A phenylalanine on the target's first helix lies against the binder's second and third helices, at a site rich in nonpolar side chains. The target is an ArsR family transcriptional regulator from Weissella, or possibly one domain of it, and the binder is an 84-residue helical minibinder. Every structure and binding effect here is computed, not measured.

Target sequence: MDEKLSEFFKLFSNVLRLKILKILADHEQNVSDLVTATGYSQSNISQQLKMLKQADIVSSHKHGKQVFYVLKDDHIRSIIALATTHLEEKL

Starting binder: SKEIMRFLSKMTSQEQLDYLSRVAIATLREAYAEAQGNREEQEAAFIGALFGALLLLDRGGVSPEIIQEAARRIISEFRRLRAQ

Predicted complex (target, then binder):
């Protein structure tokens, strides 16, 4: 179990995934907007979103021809805000 | 994630706190060392351990006091690592 937990925690220890989560905490985004905001490739962003969706951290919905991603719920948003706040306190 | 939650559901809230905090801190130490002084990766290691542990506690329905204590333990360890 310890190894499964460690791997689960490491899913969120990725700099790009953290950037994506911070952006989604403010507003829902499609892949093109995330590419623009982060400067990473579309294939890399899509791979990260797939992993986050499989972990039940984000969900997606269609609006017109575009797919938008959003944080799964307000609990996830609150935890991201807590963690971000402690980094800003210059640990 | 369903397997993890089944395993944790057999524990009391205090046992979940102690267990998840211990594994999160161990994971933080490992990922922090692997970052080799890279500040962004060190911060990502901290966020991964903190977010992962708090998410699992929250999904387990534990009290806010338990969640705050887990956060305190993981934050304290990150501060210790940065002070080295």

Each variant makes one change in the binder and is compared with the reference, the best design so far.

What does G48L do in helix 3, where the glycine only grazes target F9, F12 and S13? The variant ranks lower. Leucine rests against those residues, but binder T27 loses its hydrogen bond to target S6, and binder E40 leaves target V15. The added bulk probably pushes the surfaces apart.

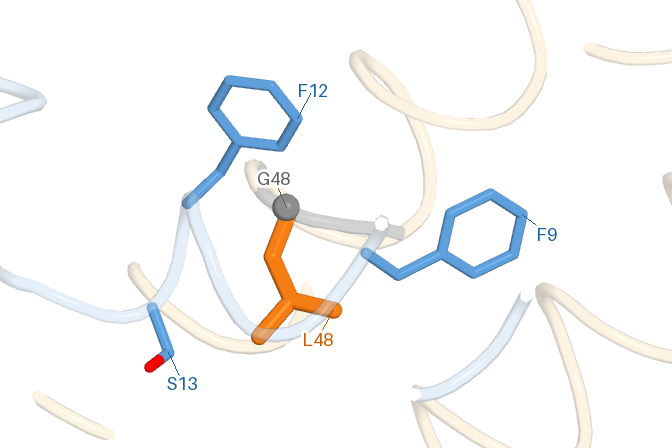
G48L beside target F9, F12 and S13, with the old side chain gray, the new one orange and target residues blue. The close-ups each come from a single predicted structure, whose polar contacts are dashed; the description keeps to bonds found in a majority of the models.

Does A24S matter in helix 2, where the alanine lies against target F9? The ranking is about the same. Serine keeps that contact, presumably because it is nearly as small. The reference retains alanine.

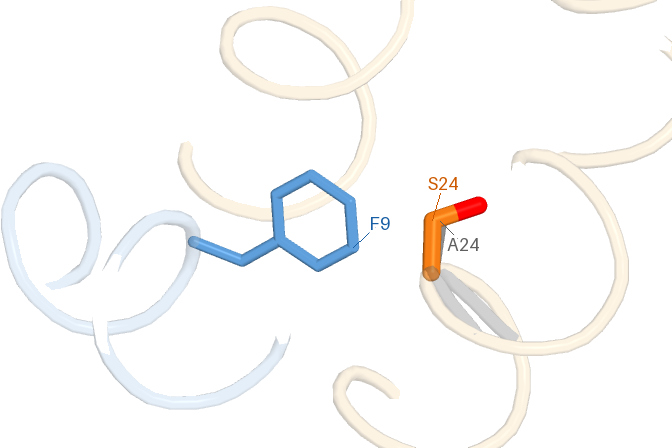
A24S beside target F9.

Binder R22 forms a salt bridge with target D2, so what follows from R22K? Predicted binding is essentially unchanged, and arginine stays. Lysine finds no lasting partner, while binder E40 gains a salt bridge to target K19. Either the original bridge contributes little or the new one compensates.

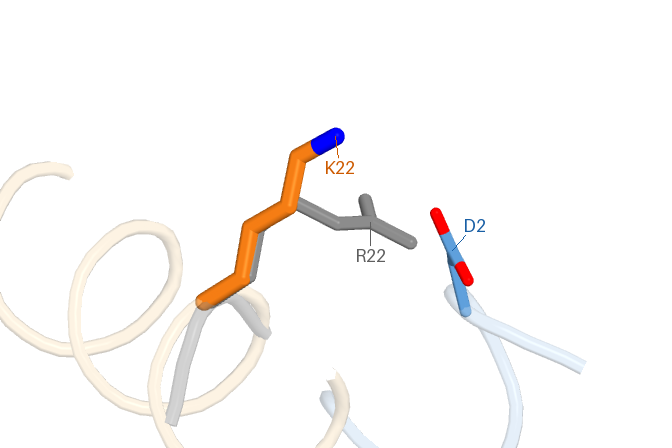
R22K with target D2.

How does I47W fare in helix 3, where isoleucine touches target L18, A83 and L87? It is favored by the calculation and becomes the reference. Tryptophan keeps those neighbors, reaches target F12, L21 and I80, and hydrogen bonds to target T84. Its broad ring seems to fill a nonpolar pocket more completely while offering an NH to the threonine.

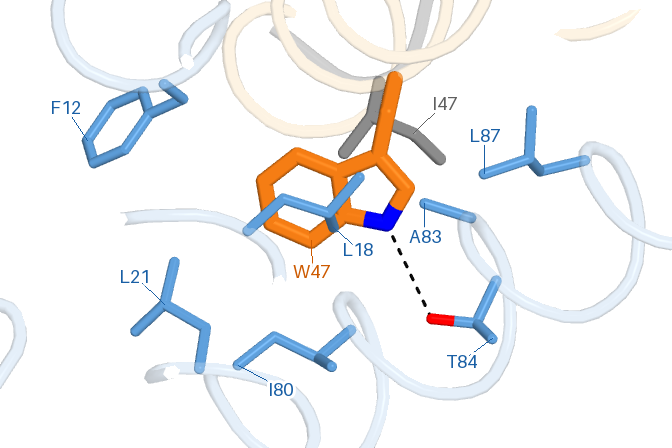
I47W among target F12, L18, L21, I80, A83, T84 and L87.

What of L55M, at a leucine that only brushes target F8, I57, I76 and I79? This variant is less likely to bind, by the model. Methionine settles against target I57, I76 and I79, but binder W47 loses its hydrogen bond and binder L50 and L54 lose some packing. A closer local fit may come at the expense of the rest of helix 3.

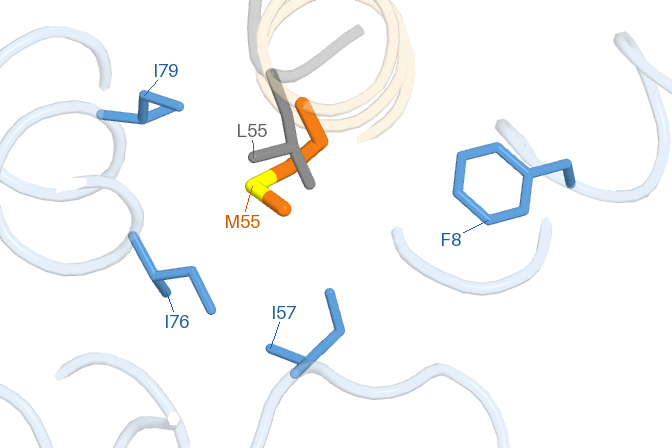
L55M near target F8, I57, I76 and I79.

In helix 4, binder F78 leans on target L91; how does F78S compare? It is predicted to diminish binding. Serine makes no stable contact with the target, and the hydrogen bond from binder W47 disappears. A short polar group is probably a poor substitute for a ring covering leucine.

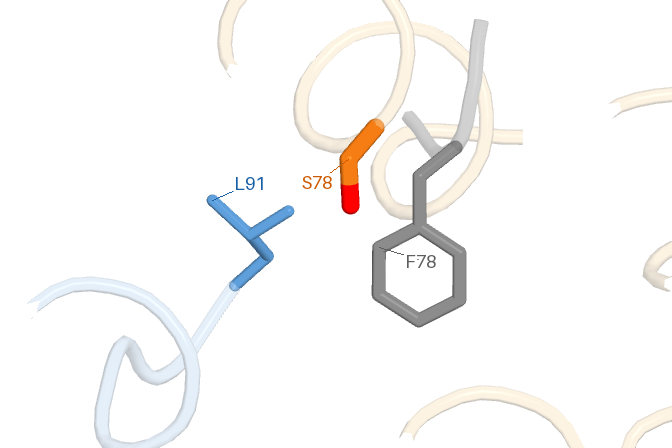
F78S beside target L91.

What happens with L56V, where the leucine meets target F8 and F9? The calculation has no clear preference, so leucine remains. Valine holds only target F8, which binder L55 now also touches, perhaps making up for the shorter reach.

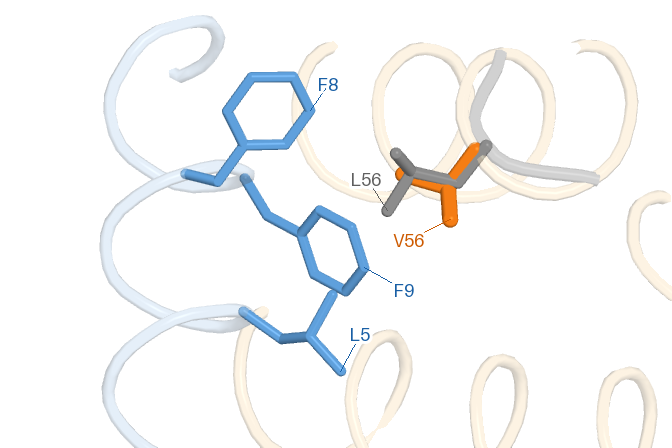
L56V with target L5, F8 and F9.

Binder Y19 lies against target M1, D2 and L5 and hydrogen bonds to both the side chain and backbone of D2. What does Y19V do? It ranks higher and is carried forward. Valine merely skims target L5, while binder V23 gains contact with target S6. The contacts do not readily explain the gain, though a smaller residue may let helix 2 sit more comfortably.

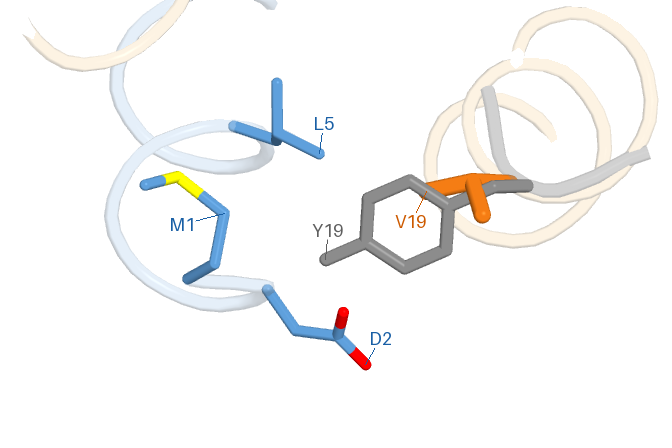
Y19V near target M1, D2 and L5.

How is A49D received, at an alanine just within reach of target S13? It ranks far lower. Aspartate only brushes target F9 and S13, and binder L56 loses its hold on F9. The likely cost is a charge confined near the interface with no opposite charge to pair with.

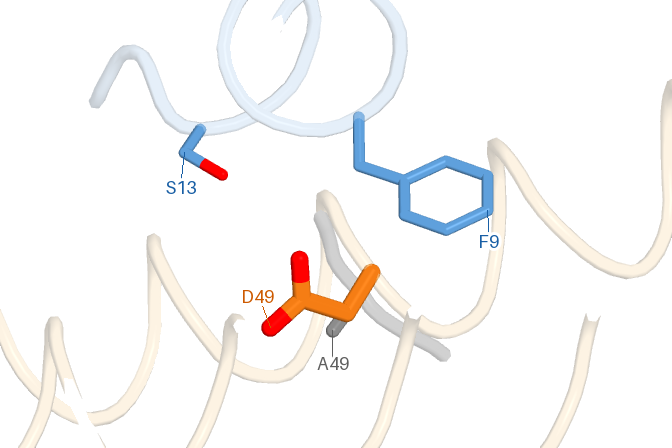
A49D beside target F9 and S13.

What is the effect of E30M, where the glutamate forms a salt bridge with target K10? The change is disfavored by the calculation. Methionine hardly meets the lysine and no other contact shifts, which points to the lost charge pair as the cause.

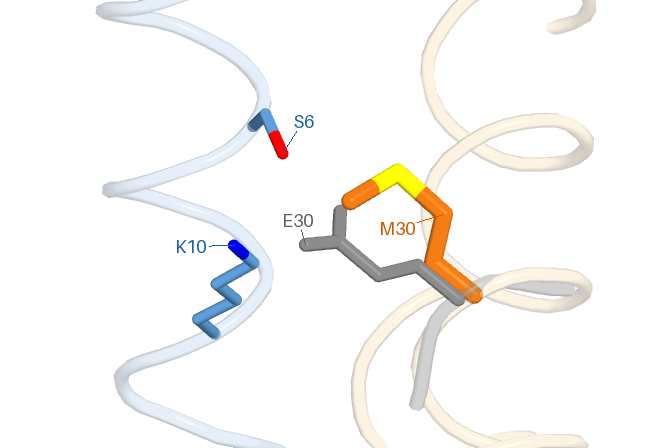
E30M with target S6 and K10.

Binder L54 sits against target I79 and L82; what comes of L54Y? The variant is far less likely to bind, by the model. Tyrosine keeps those partners, but binder A53 leaves target F9, and binder D58 and R59 lose hydrogen bonds to target H75 and the backbone of target D56, respectively. The larger, more polar ring may displace this stretch of helix 3.

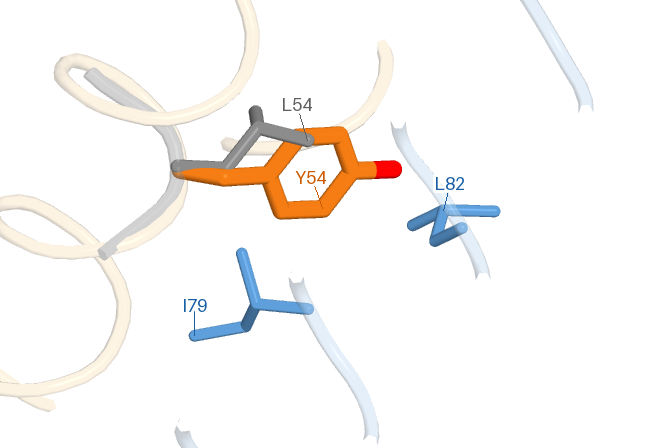
L54Y beside target I79 and L82.

Where does A44Q rank, given that the alanine touches target N14 and V15? It ranks lower. Glutamine contacts target S13 and V15 and makes a backbone hydrogen bond with S13. However, binder E40 loses target V15 and K19, and binder W47 loses its hydrogen bond, suggesting that the longer side chain disturbs its neighbors.

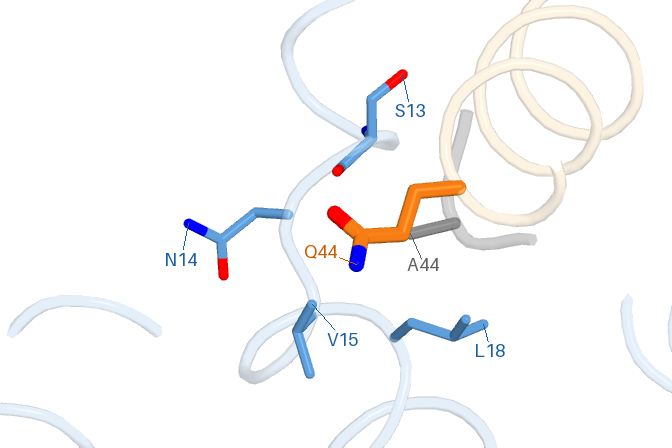
A44Q among target S13, N14, V15 and L18.

In helix 1, binder I4 contacts target L5 and F8; does I4L make a difference? The two designs rank about level, and isoleucine is retained. Leucine keeps these contacts and adds target K4, so either nonpolar shape appears to serve.

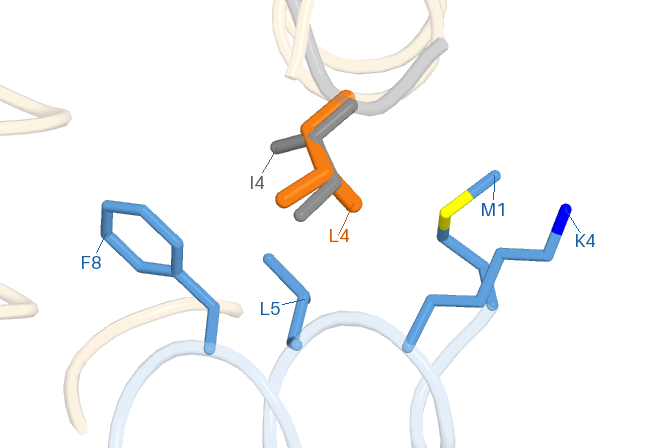
I4L near target M1, K4, L5 and F8.

What does D58L bring, at an aspartate that hydrogen bonds to target H75 and touches target I79? It is predicted to diminish binding. Leucine lies against both but cannot make the hydrogen bond, and binder W47 loses contact with target F12 and L21. The polar link may help hold helix 3 in place.

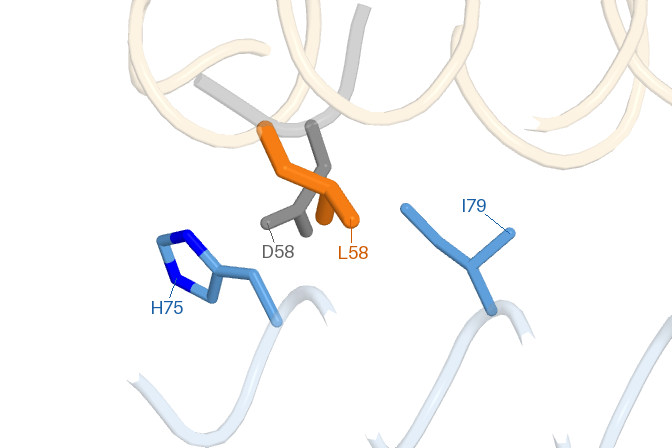
D58L with target H75 and I79.

How does A45D turn out, where the alanine makes only glancing contact with target S13? The calculation disfavors it. Aspartate engages that serine no more firmly, while binder W47 loses its hydrogen bond and binder L50 leaves target H86. As at binder position 49, an unpaired charge near the target may be responsible, though the penalty is smaller.

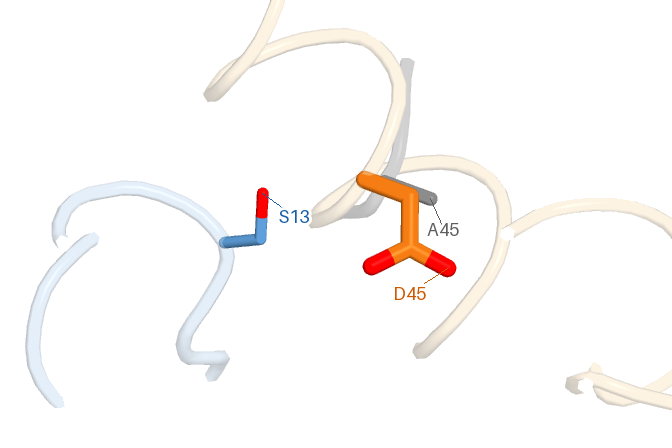
A45D beside target S13.

In helix 4, binder I75 rests on target H86; what results from I75T? The change is predicted to boost binding and joins the reference. Threonine scarcely reaches the histidine, which now meets binder A71. The smaller side chain may allow helix 4 to settle differently against the target.

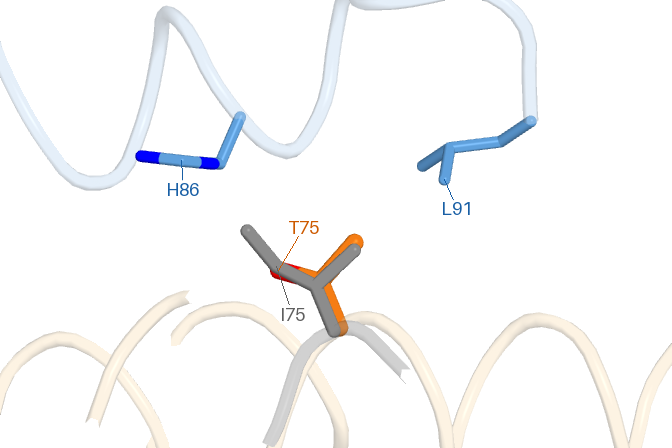
I75T near target H86 and L91.

What does F51I do, where the phenylalanine nestles among target F12, I76, I79 and I80? It ranks lower. Of those partners isoleucine keeps only F12, although binder W47 picks up target K22. The shorter side chain apparently cannot span this nonpolar patch.

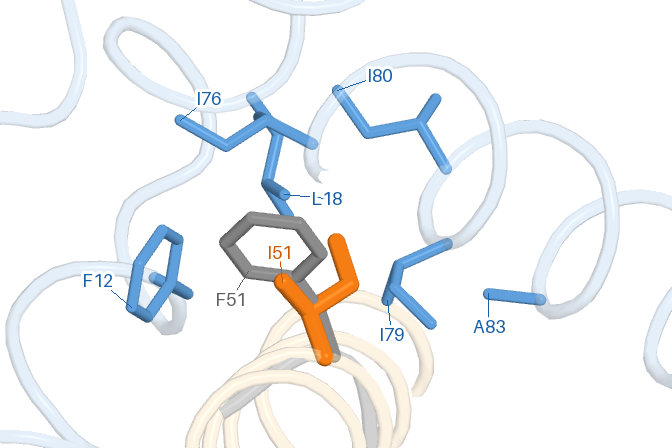
F51I among target F12, L18, I76, I79, I80 and A83.

And F51L, replacing the same ring among the same neighbors? This variant is less likely to bind than the reference, by the model. Leucine holds target F12, I79 and I80 but misses I76, and binder W47 loses its hydrogen bond. Nonpolar character seems insufficient without the ring's size and shape.

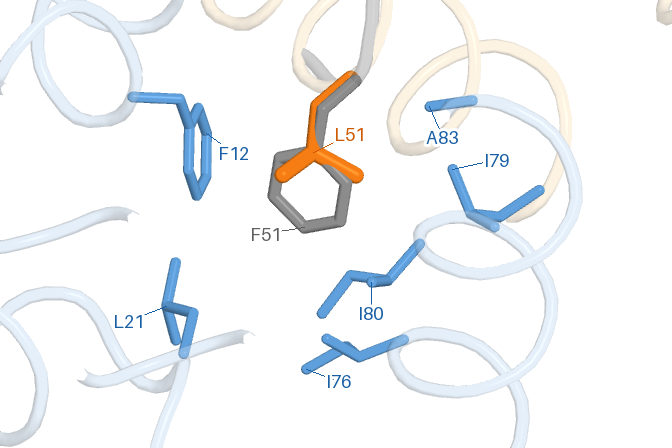
F51L among target F12, L21, I76, I79, I80 and A83.

How does F51D compare with phenylalanine in that patch? It is strongly disfavored by the calculation. Aspartate touches only target F12. Isoleucine loses the same partners at a smaller cost, so the extra penalty probably comes from burying a charge among nonpolar groups.

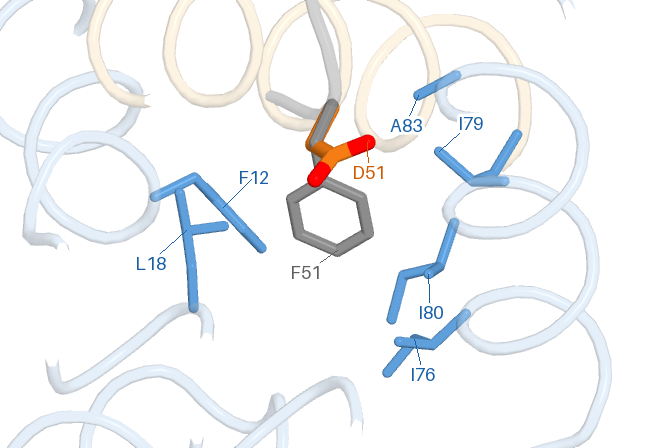
F51D among target F12, L18, I76, I79, I80 and A83.

The best design overall is Y19V+I47W+I75T. It ranks far higher than the start, and its interface is predicted with confidence.

Final binder: SKEIMRFLSKMTSQEQLDVLSRVAIATLREAYAEAQGNREEQEAAFWGALFGALLLLDRGGVSPEIIQEAARRITSEFRRLRAQ

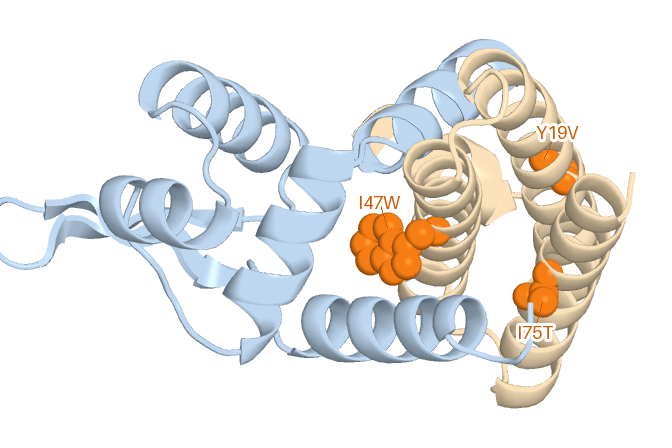
The final complex, with the target pale blue, the binder pale orange and the side chains of Y19V+I47W+I75T as orange spheres.

For this target, the predictions favor a binder whose helix 3 presents large aromatic side chains to the nonpolar surface around target F12 and I80: tryptophan at position 47, which also hydrogen bonds to target T84, and phenylalanine at 51. Binder L54 and F78 extend the nonpolar contact, while binder E30 and D58 supply acidic partners for target K10 and H75.

Elsewhere on the binder, the predictions favor modest size: glycine at 48, alanine at 44, 45 and 49, valine over tyrosine at 19, and threonine over isoleucine at 75. Conservative changes at 4, 22, 24 and 56 make little computed difference. The choices to avoid, by the model, are aspartate at 45 and especially at 49 or 51, added bulk at 44, 48 or 54, methionine at 55, and loss of the ring at 51 or 78.